Scientist: This site on a bacterial Roadblock/LAMTOR2 domain-containing protein poses a chemical problem: its helices mix greasy side chains with charged and polar ones, and a binder must accommodate both.

The target sequence is: MIESIFKLSDSIRYVAVYKHGQLESRSKSNMVGASSSESDRYEELLVNPTLLKLATQRGNIDCGGLDYVIVRYGNFFQFVLPESWGHVSVCIEADADPIRIGAQVKSLVQGA

The starting minibinder, 88 residues long, is: QKNLSPKEMRELQKEQAIDLIDFMATNLENFSKSVEGDKSEETKMFKEEFAQKIVRLKNKAAATYKLTKDDKKFLDNVMARVEKVLAQ

Structure prediction before any mutation:
Amino acid sequence: MIESIFKLSDSIRYVAVYKHGQLESRSKSNMVGASSSESDRYEELLVNPTLLKLATQRGNIDCGGLDYVIVRYGNFFQFVLPESWGHVSVCIEADADPIRIGAQVKSLVQGA
Amino acid sequence: QKNLSPKEMRELQKEQAIDLIDFMATNLENFSKSVEGDKSEETKMFKEEFAQKIVRLKNKAAATYKLTKDDKKFLDNVMARVEKVLAQ
Repeated sequence: MIESIFKLSDSIRYVAVYKHGQLESRSKSNMVGASSSESDRYEELLVNPTLLKLATQRGNIDCGGLDYVIVRYGNFFQFVLPESWGHVSVCIEADADPIRIGAQVKSLVQGA
Repeated sequence: QKNLSPKEMRELQKEQAIDLIDFMATNLENFSKSVEGDKSEETKMFKEEFAQKIVRLKNKAAATYKLTKDDKKFLDNVMARVEKVLAQ
């Protein structure tokens, strides 16, 4: 799954799959920088599930539920797709189209 | 739903707040298990900050909504779970 997601666009810099309480994640192989496993676990186990839960609760009132979340951080977009088993998280370069790439990720993950 | 009375909407909002607090505590427990043995200051800070967010939400819910006896007991149990994580 992760490799297939990376192949969708050269603008994808990070992919995580949180499934049944287990985290698998990968950054681009030639990225230089201090990406700690603690920071990735904090993001995918605490931050993203909380964001998804809040948006789901709000959406279930009168917005037709939640489809996905896109967060524009200073350095990149993060696309977060909720699933019944967890979520998929994809970091996308700031000069790319996160809605278009996100639609491709959603189609791949959901097997449509 | 658009057909909810003001009282029903407030009850739904209370139920959602309690559900969120419990969910966050469960995720904190899972995070702590996932990083078991990691003694870094960064990991300690993440646990403590997230636990503080849980406590603040619980206090906000108690100040905002009329909690039943069962609601209070449930949240006391959730807070005990959070305390156990921080004691590790």

Colleague: Every structure and outcome here is computed, with no experimental measurement behind it. Each variant is compared with the template, the best design so far. Mutations are always in the binder.

Scientist: Take N to M at position 30 with D to N at position 38. N30, in helix 1, grazes target Y18 and L45; loop residue D38 sits near the like-charged target E38. Gain, loss or no change?

Colleague: A large predicted loss. No reliable binding pose emerges, so contacts cannot explain it.

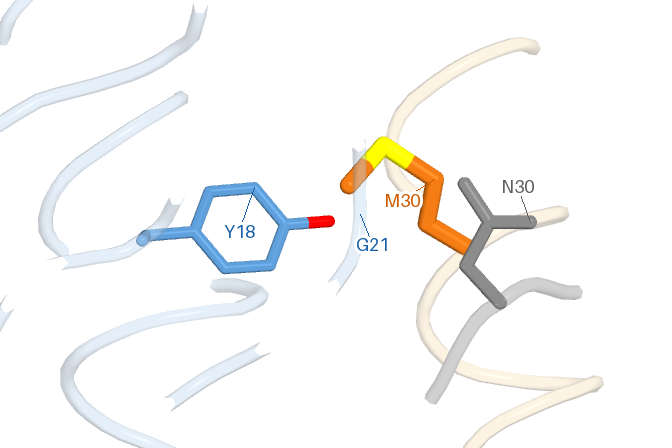
N to M at position 30, overlaid on the template's pose near target Y18 and G21, with the old side chain gray, the new orange and target residues blue. The close-ups each come from a single predicted structure, whose polar contacts are dashed; a bond that most other predictions lack is treated as absent in the text.

Scientist: E42, in helix 2, hydrogen-bonds to target S36 but lies near target E38. Does E to L at position 42 bind more tightly or more loosely?

Colleague: Much more loosely, in the prediction, with no dependable pose. Removing the charge apparently does not suffice, and losing the hydrogen bond may hurt.

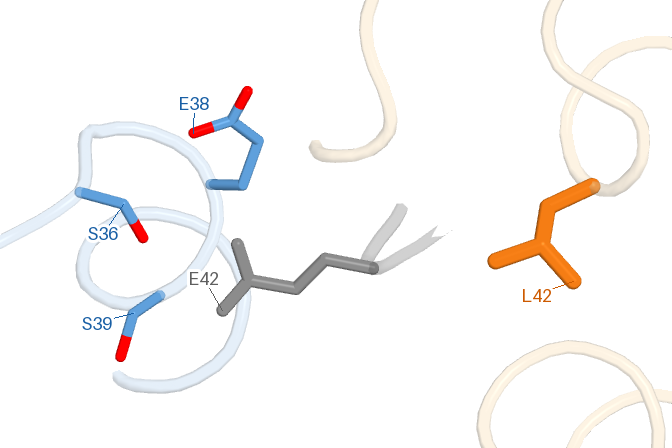
E to L at position 42, overlaid on the template's pose near target S36, E38 and S39.

Scientist: Is E to I at position 42, replacing that same glutamate, an improvement or a regression?

Colleague: A severe predicted regression. Placement is again uncertain, suggesting that a hydrophobic replacement alone is poorly tolerated.

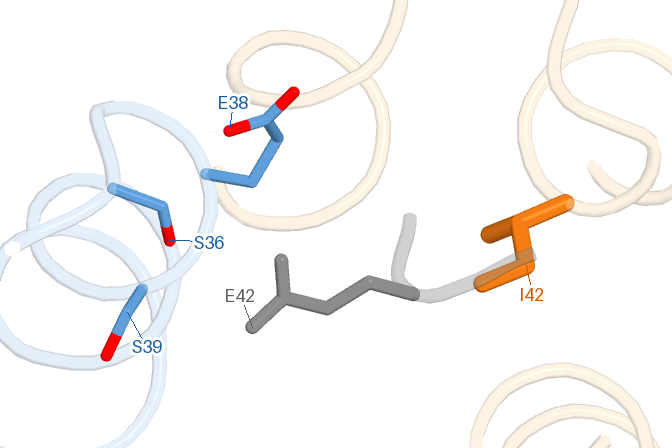
E to I at position 42, overlaid on the template's pose near target S36, E38 and S39.

Scientist: F31, in helix 1, rests against target R41, Y42, L45 and L46. How would binding shift with F to V at position 31, plus N to Y at the lightly touching position 30?

Colleague: It would likely weaken sharply, leaving no trustworthy pose. Valine may be too small for that patch, though tyrosine could also contribute.

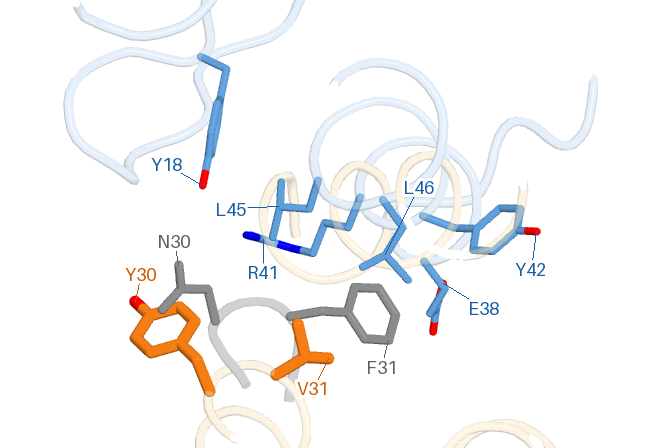
F to V at position 31 and N to Y at position 30, overlaid on the template's pose near target Y18, R41, Y42, L45 and L46.

Scientist: Is binding enhanced by F to Q at position 31 with S to G at position 40, where the loop brushes target E38?

Colleague: No, predicted binding is greatly diminished, and the pose is unresolved. Glutamine probably suits the greasy patch poorly, and glycine may loosen the loop.

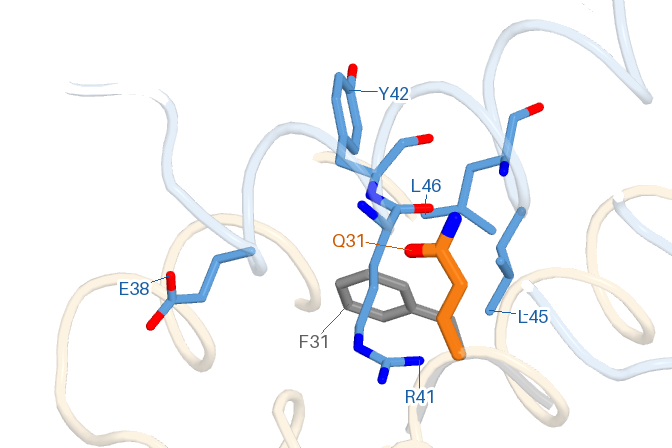
F to Q at position 31, overlaid on the template's pose near target R41, Y42, L45 and L46.

Scientist: T43, in helix 2, just reaches target E38. Gain or loss from T to V at position 43 with E to L at position 42, the partner of target S36?

Colleague: A predicted gain, and this becomes the template. V43 packs against target E38, L42 has no stable contact, and binder S34 loses its hydrogen bond to target R41. Since L42 alone fares badly, valine makes the difference here, perhaps through that packing.

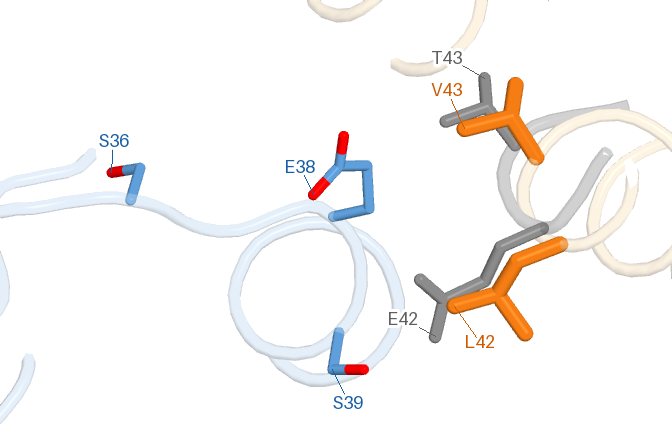
E to L at position 42 and T to V at position 43, near target S36, E38 and S39.

Scientist: D19, in helix 1, forms a salt bridge with target K53. Tighter or looser with D to T at position 19?

Colleague: Far looser, as modelled, without a credible pose. Neutral threonine cannot replace the charge pairing, which probably matters.

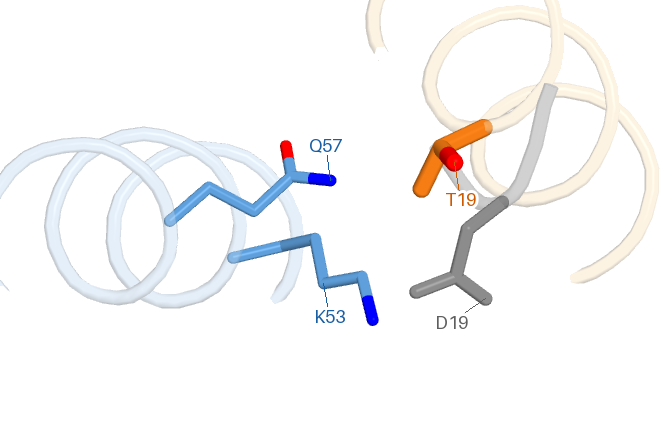
D to T at position 19, near target K53 and Q57.

Scientist: F31 now contacts target R41, Y42 and L46, while S34, a turn along, skims target R41 and L45. Is F to L at position 31 with S to D at position 34 an improvement or a regression?

Colleague: A large computed regression, with no reliable placement. Leucine may cover the patch less well, but the added charge is another suspect.

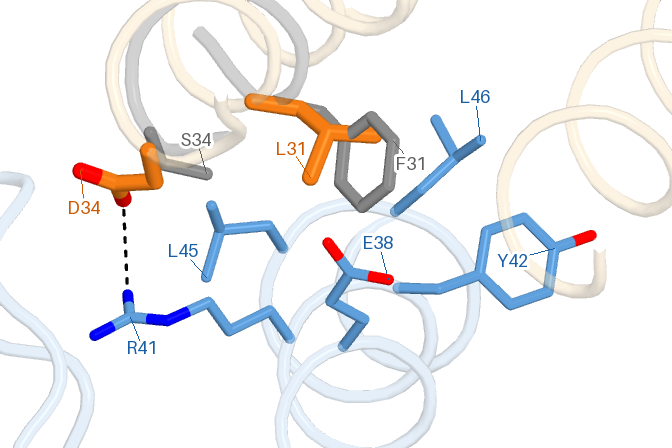
F to L at position 31 and S to D at position 34, near target R41, Y42, L45 and L46.

Scientist: How would binding shift with D to P at position 19 and V to E at position 43, replacing the partners of target K53 and E38?

Colleague: It is expected to weaken. P19 loses the salt bridge and only grazes target Q57. E43 bridges to target R41 but presses against the like-charged target E38. That repulsion, the lost bridge or proline's helix distortion could be responsible.

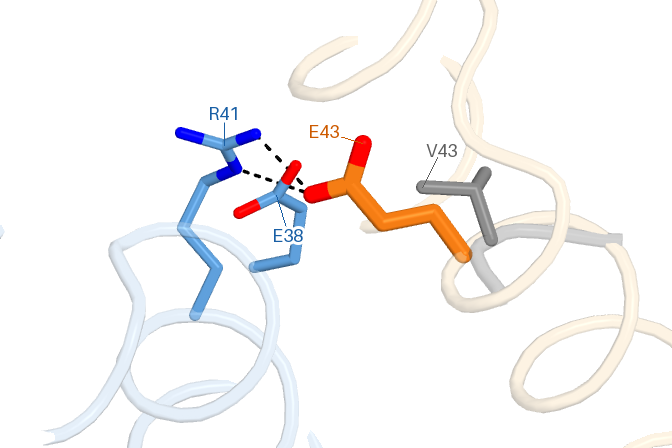
V to E at position 43, near target E38 and R41.

Scientist: Q1, at the binder's tip, has no lasting target contact. Gain, loss or no change from Q to S at position 1?

Colleague: A computed gain, carried into the template. Serine has no lasting contact either, so the interface offers no explanation.

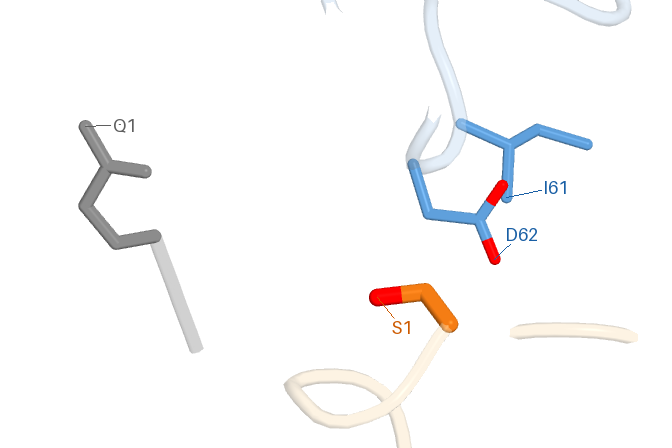
Q to S at position 1, with the old binder overlaid on the new pose and target I61 and D62 drawn.

Scientist: In helix 1, L12 brushes target I61 and L20 leans on target K53. Tighter or looser with L to V at position 12 and L to Y at position 20?

Colleague: Looser, by prediction. V12 loses its contact, Y20 spreads across target T50, K53 and L54, and binder F46 leaves target S39. Tyrosine's bulk might shift the fit, though neither mutation is isolated.

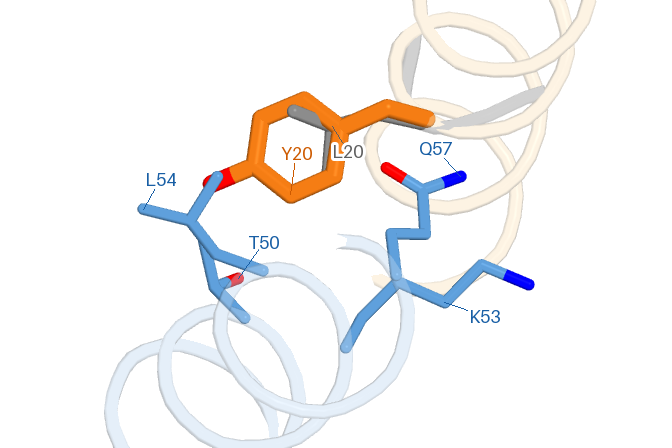
L to Y at position 20, near target T50, K53, L54 and Q57.

Scientist: Q16, in helix 1, packs against target Q57, each side chain hydrogen-bonding to the other's backbone. Is Q to N at position 16, with F to W at position 31 on the greasy patch, an improvement or a regression?

Colleague: A predicted regression. N16 loses the bond to the target backbone, W31 loses target Y42, and binder F46 loses target E38. Asparagine may be too short, tryptophan too bulky, or both.

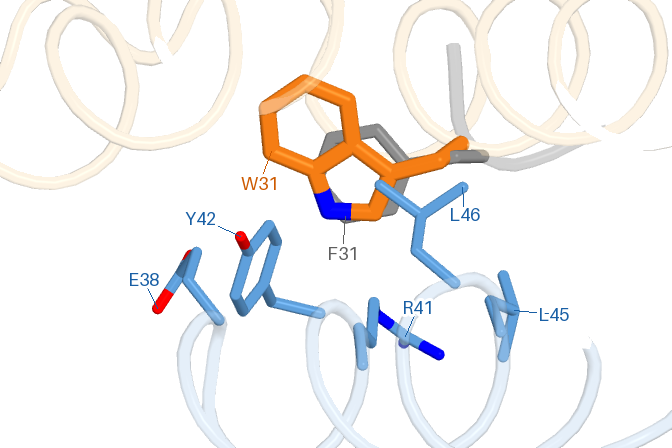
F to W at position 31, near target R41, Y42, L45 and L46.

Scientist: Q13, in helix 1, makes no stable contact, and binder D38 still sits near target E38. Is binding enhanced by Q to L at position 13 with D to S at position 38?

Colleague: Yes, predicted binding is enhanced, and both join the template. L13 grazes target I61, S38 grazes target E38, and binder S40 gains a hydrogen bond to that glutamate. Relieved repulsion is plausible, but credit belongs to the pair.

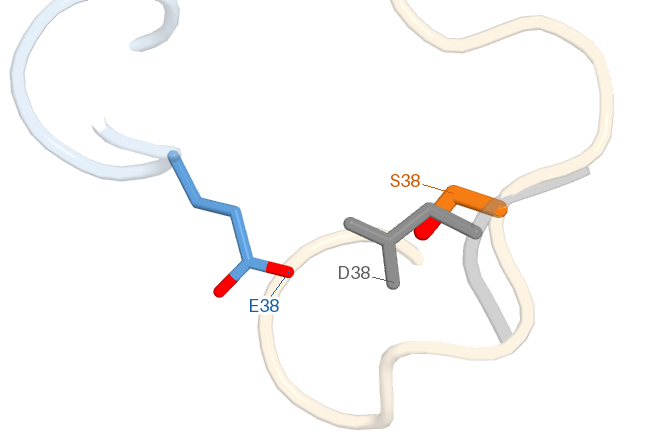
D to S at position 38, near target E38.

Scientist: How would binding shift with F to E at position 31 alone, replacing the ring against target R41, Y42, L45 and L46?

Colleague: It is predicted to weaken greatly. E31 keeps only the two leucines, while binder F50 picks up target Y42. Placing a charge against nonpolar side chains is probably costly.

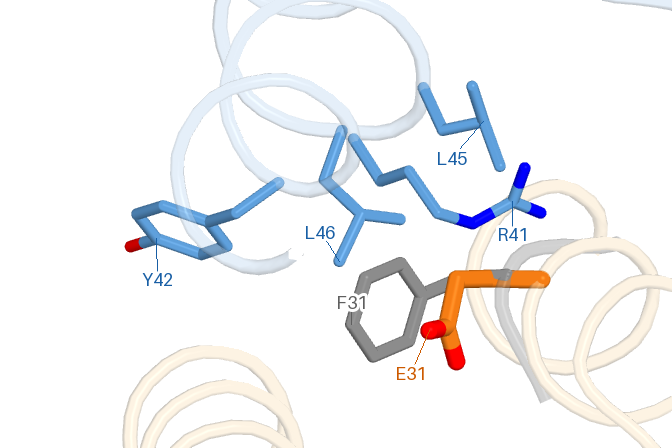
F to E at position 31, near target R41, Y42, L45 and L46.

Scientist: Is binding enhanced by Q to L at position 16, the hydrogen-bonding partner of target Q57?

Colleague: No, it is strongly diminished in the prediction. L16 keeps the packing and its own backbone's hydrogen bond, but its side chain cannot bond to the target backbone, which likely explains the drop.

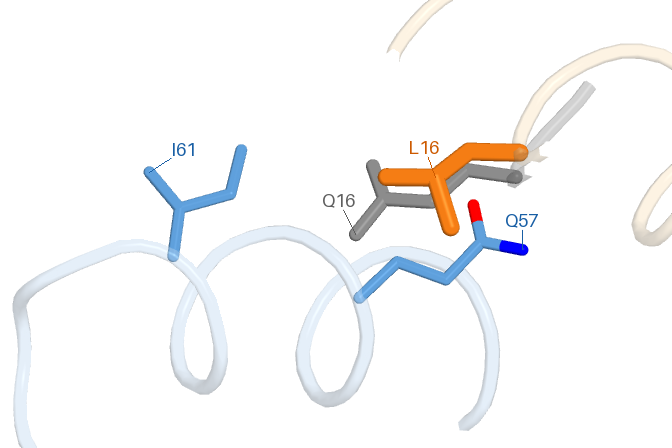
Q to L at position 16, near target Q57 and I61.

Scientist: Gain or loss from L to M at position 13, which grazes target I61, with Q to M at position 16, opposite target Q57?

Colleague: A large modelled loss. M13 loses its contact. M16 packs against target Q57 and I61 but, like asparagine and leucine, lacks the bond to the target backbone, a plausible shared cause.

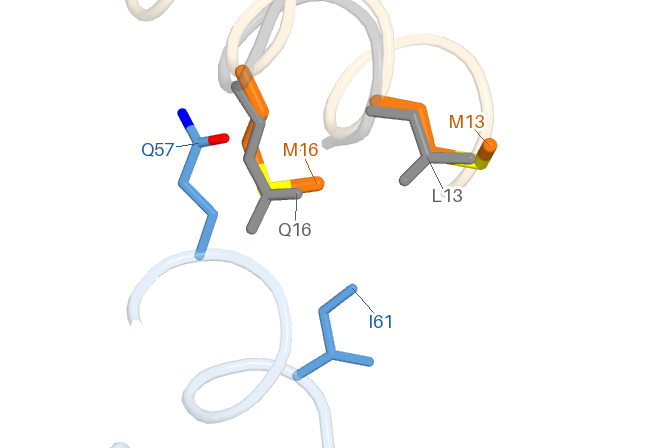
Q to M at position 16 and L to M at position 13, near target Q57 and I61.

Scientist: In helix 1, M9 rests on target I61, and N27 skims target L45, L46 and P49. Tighter or looser with M to W at position 9 and N to E at position 27?

Colleague: Much looser, as computed. W9 retains target I61, and E27 packs against target P49. A charge beside that nonpolar stretch may hurt, as may tryptophan's bulk.

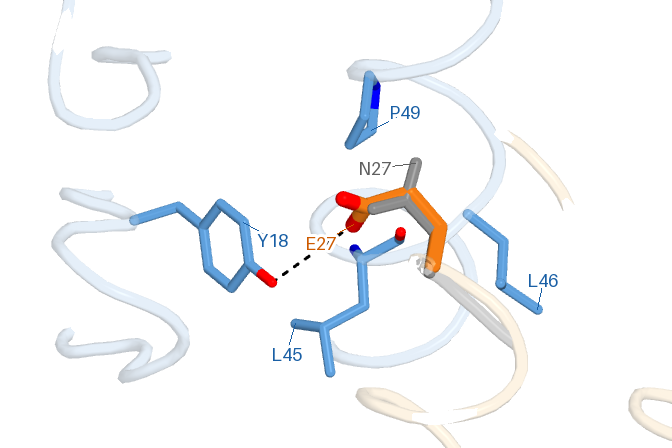
N to E at position 27, near target Y18, L45, L46 and P49.

Scientist: With F31 on the greasy patch and V43 against target E38, is F to Q at position 31 plus V to Y at position 43 an improvement or a regression?

Colleague: A large predicted regression. Q31 keeps only target L45. Y43 reaches target E38, R41 and Y42, and binder F50 also meets Y42, but these contacts apparently cannot substitute for F31.

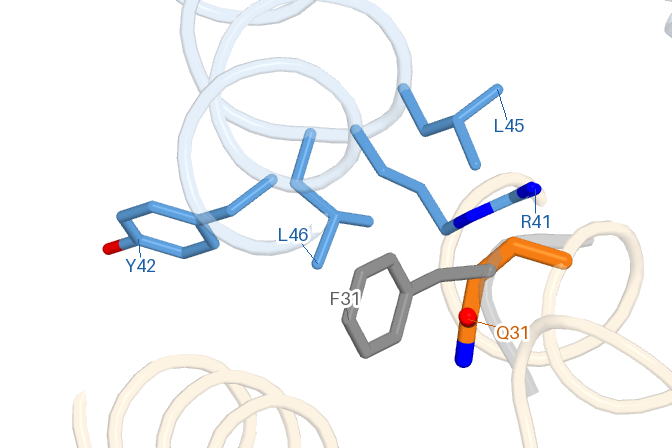
F to Q at position 31, near target R41, Y42, L45 and L46.

Scientist: Which design ranks best overall?

Colleague: The template carrying S1, L13, S38, L42 and V43. Its predicted binding is far better than the start's, and its interface is confidently modelled.

Its sequence is: SKNLSPKEMRELLKEQAIDLIDFMATNLENFSKSVEGSKSELVKMFKEEFAQKIVRLKNKAAATYKLTKDDKKFLDNVMARVEKVLAQ

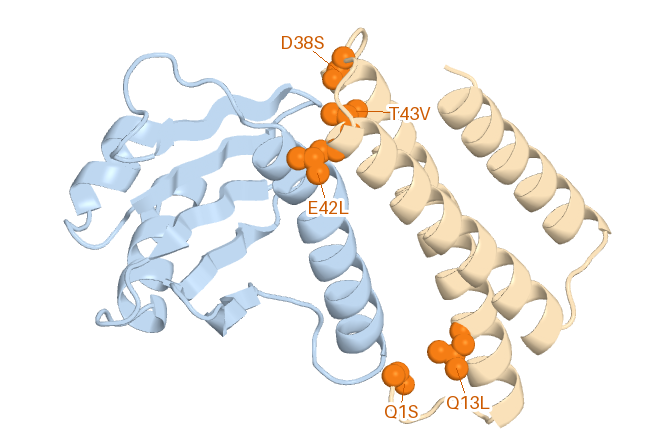
The final complex, with the target pale blue, the binder pale orange and side chains differing from the start as orange spheres.

Scientist: What does this target want from a binder?

Colleague: The predictions favor phenylalanine at position 31 against target R41, Y42, L45 and L46, glutamine at 16 hydrogen-bonding with target Q57, and aspartate at 19 pairing with target K53. Binder M9, L20, F23, M24, F46 and F50 supply the surrounding hydrophobic packing, though none is varied alone.

Near target E38, they favor uncharged residues: valine at 43 alongside leucine at 42, a hydrogen-bonding serine at 40, and serine at 38, seen only together with leucine at 13. Serine at 1 helps for no evident reason. They disfavor smaller, larger or polar replacements for F31, losing the polar contacts at 16 and 19, and making position 42 hydrophobic on its own.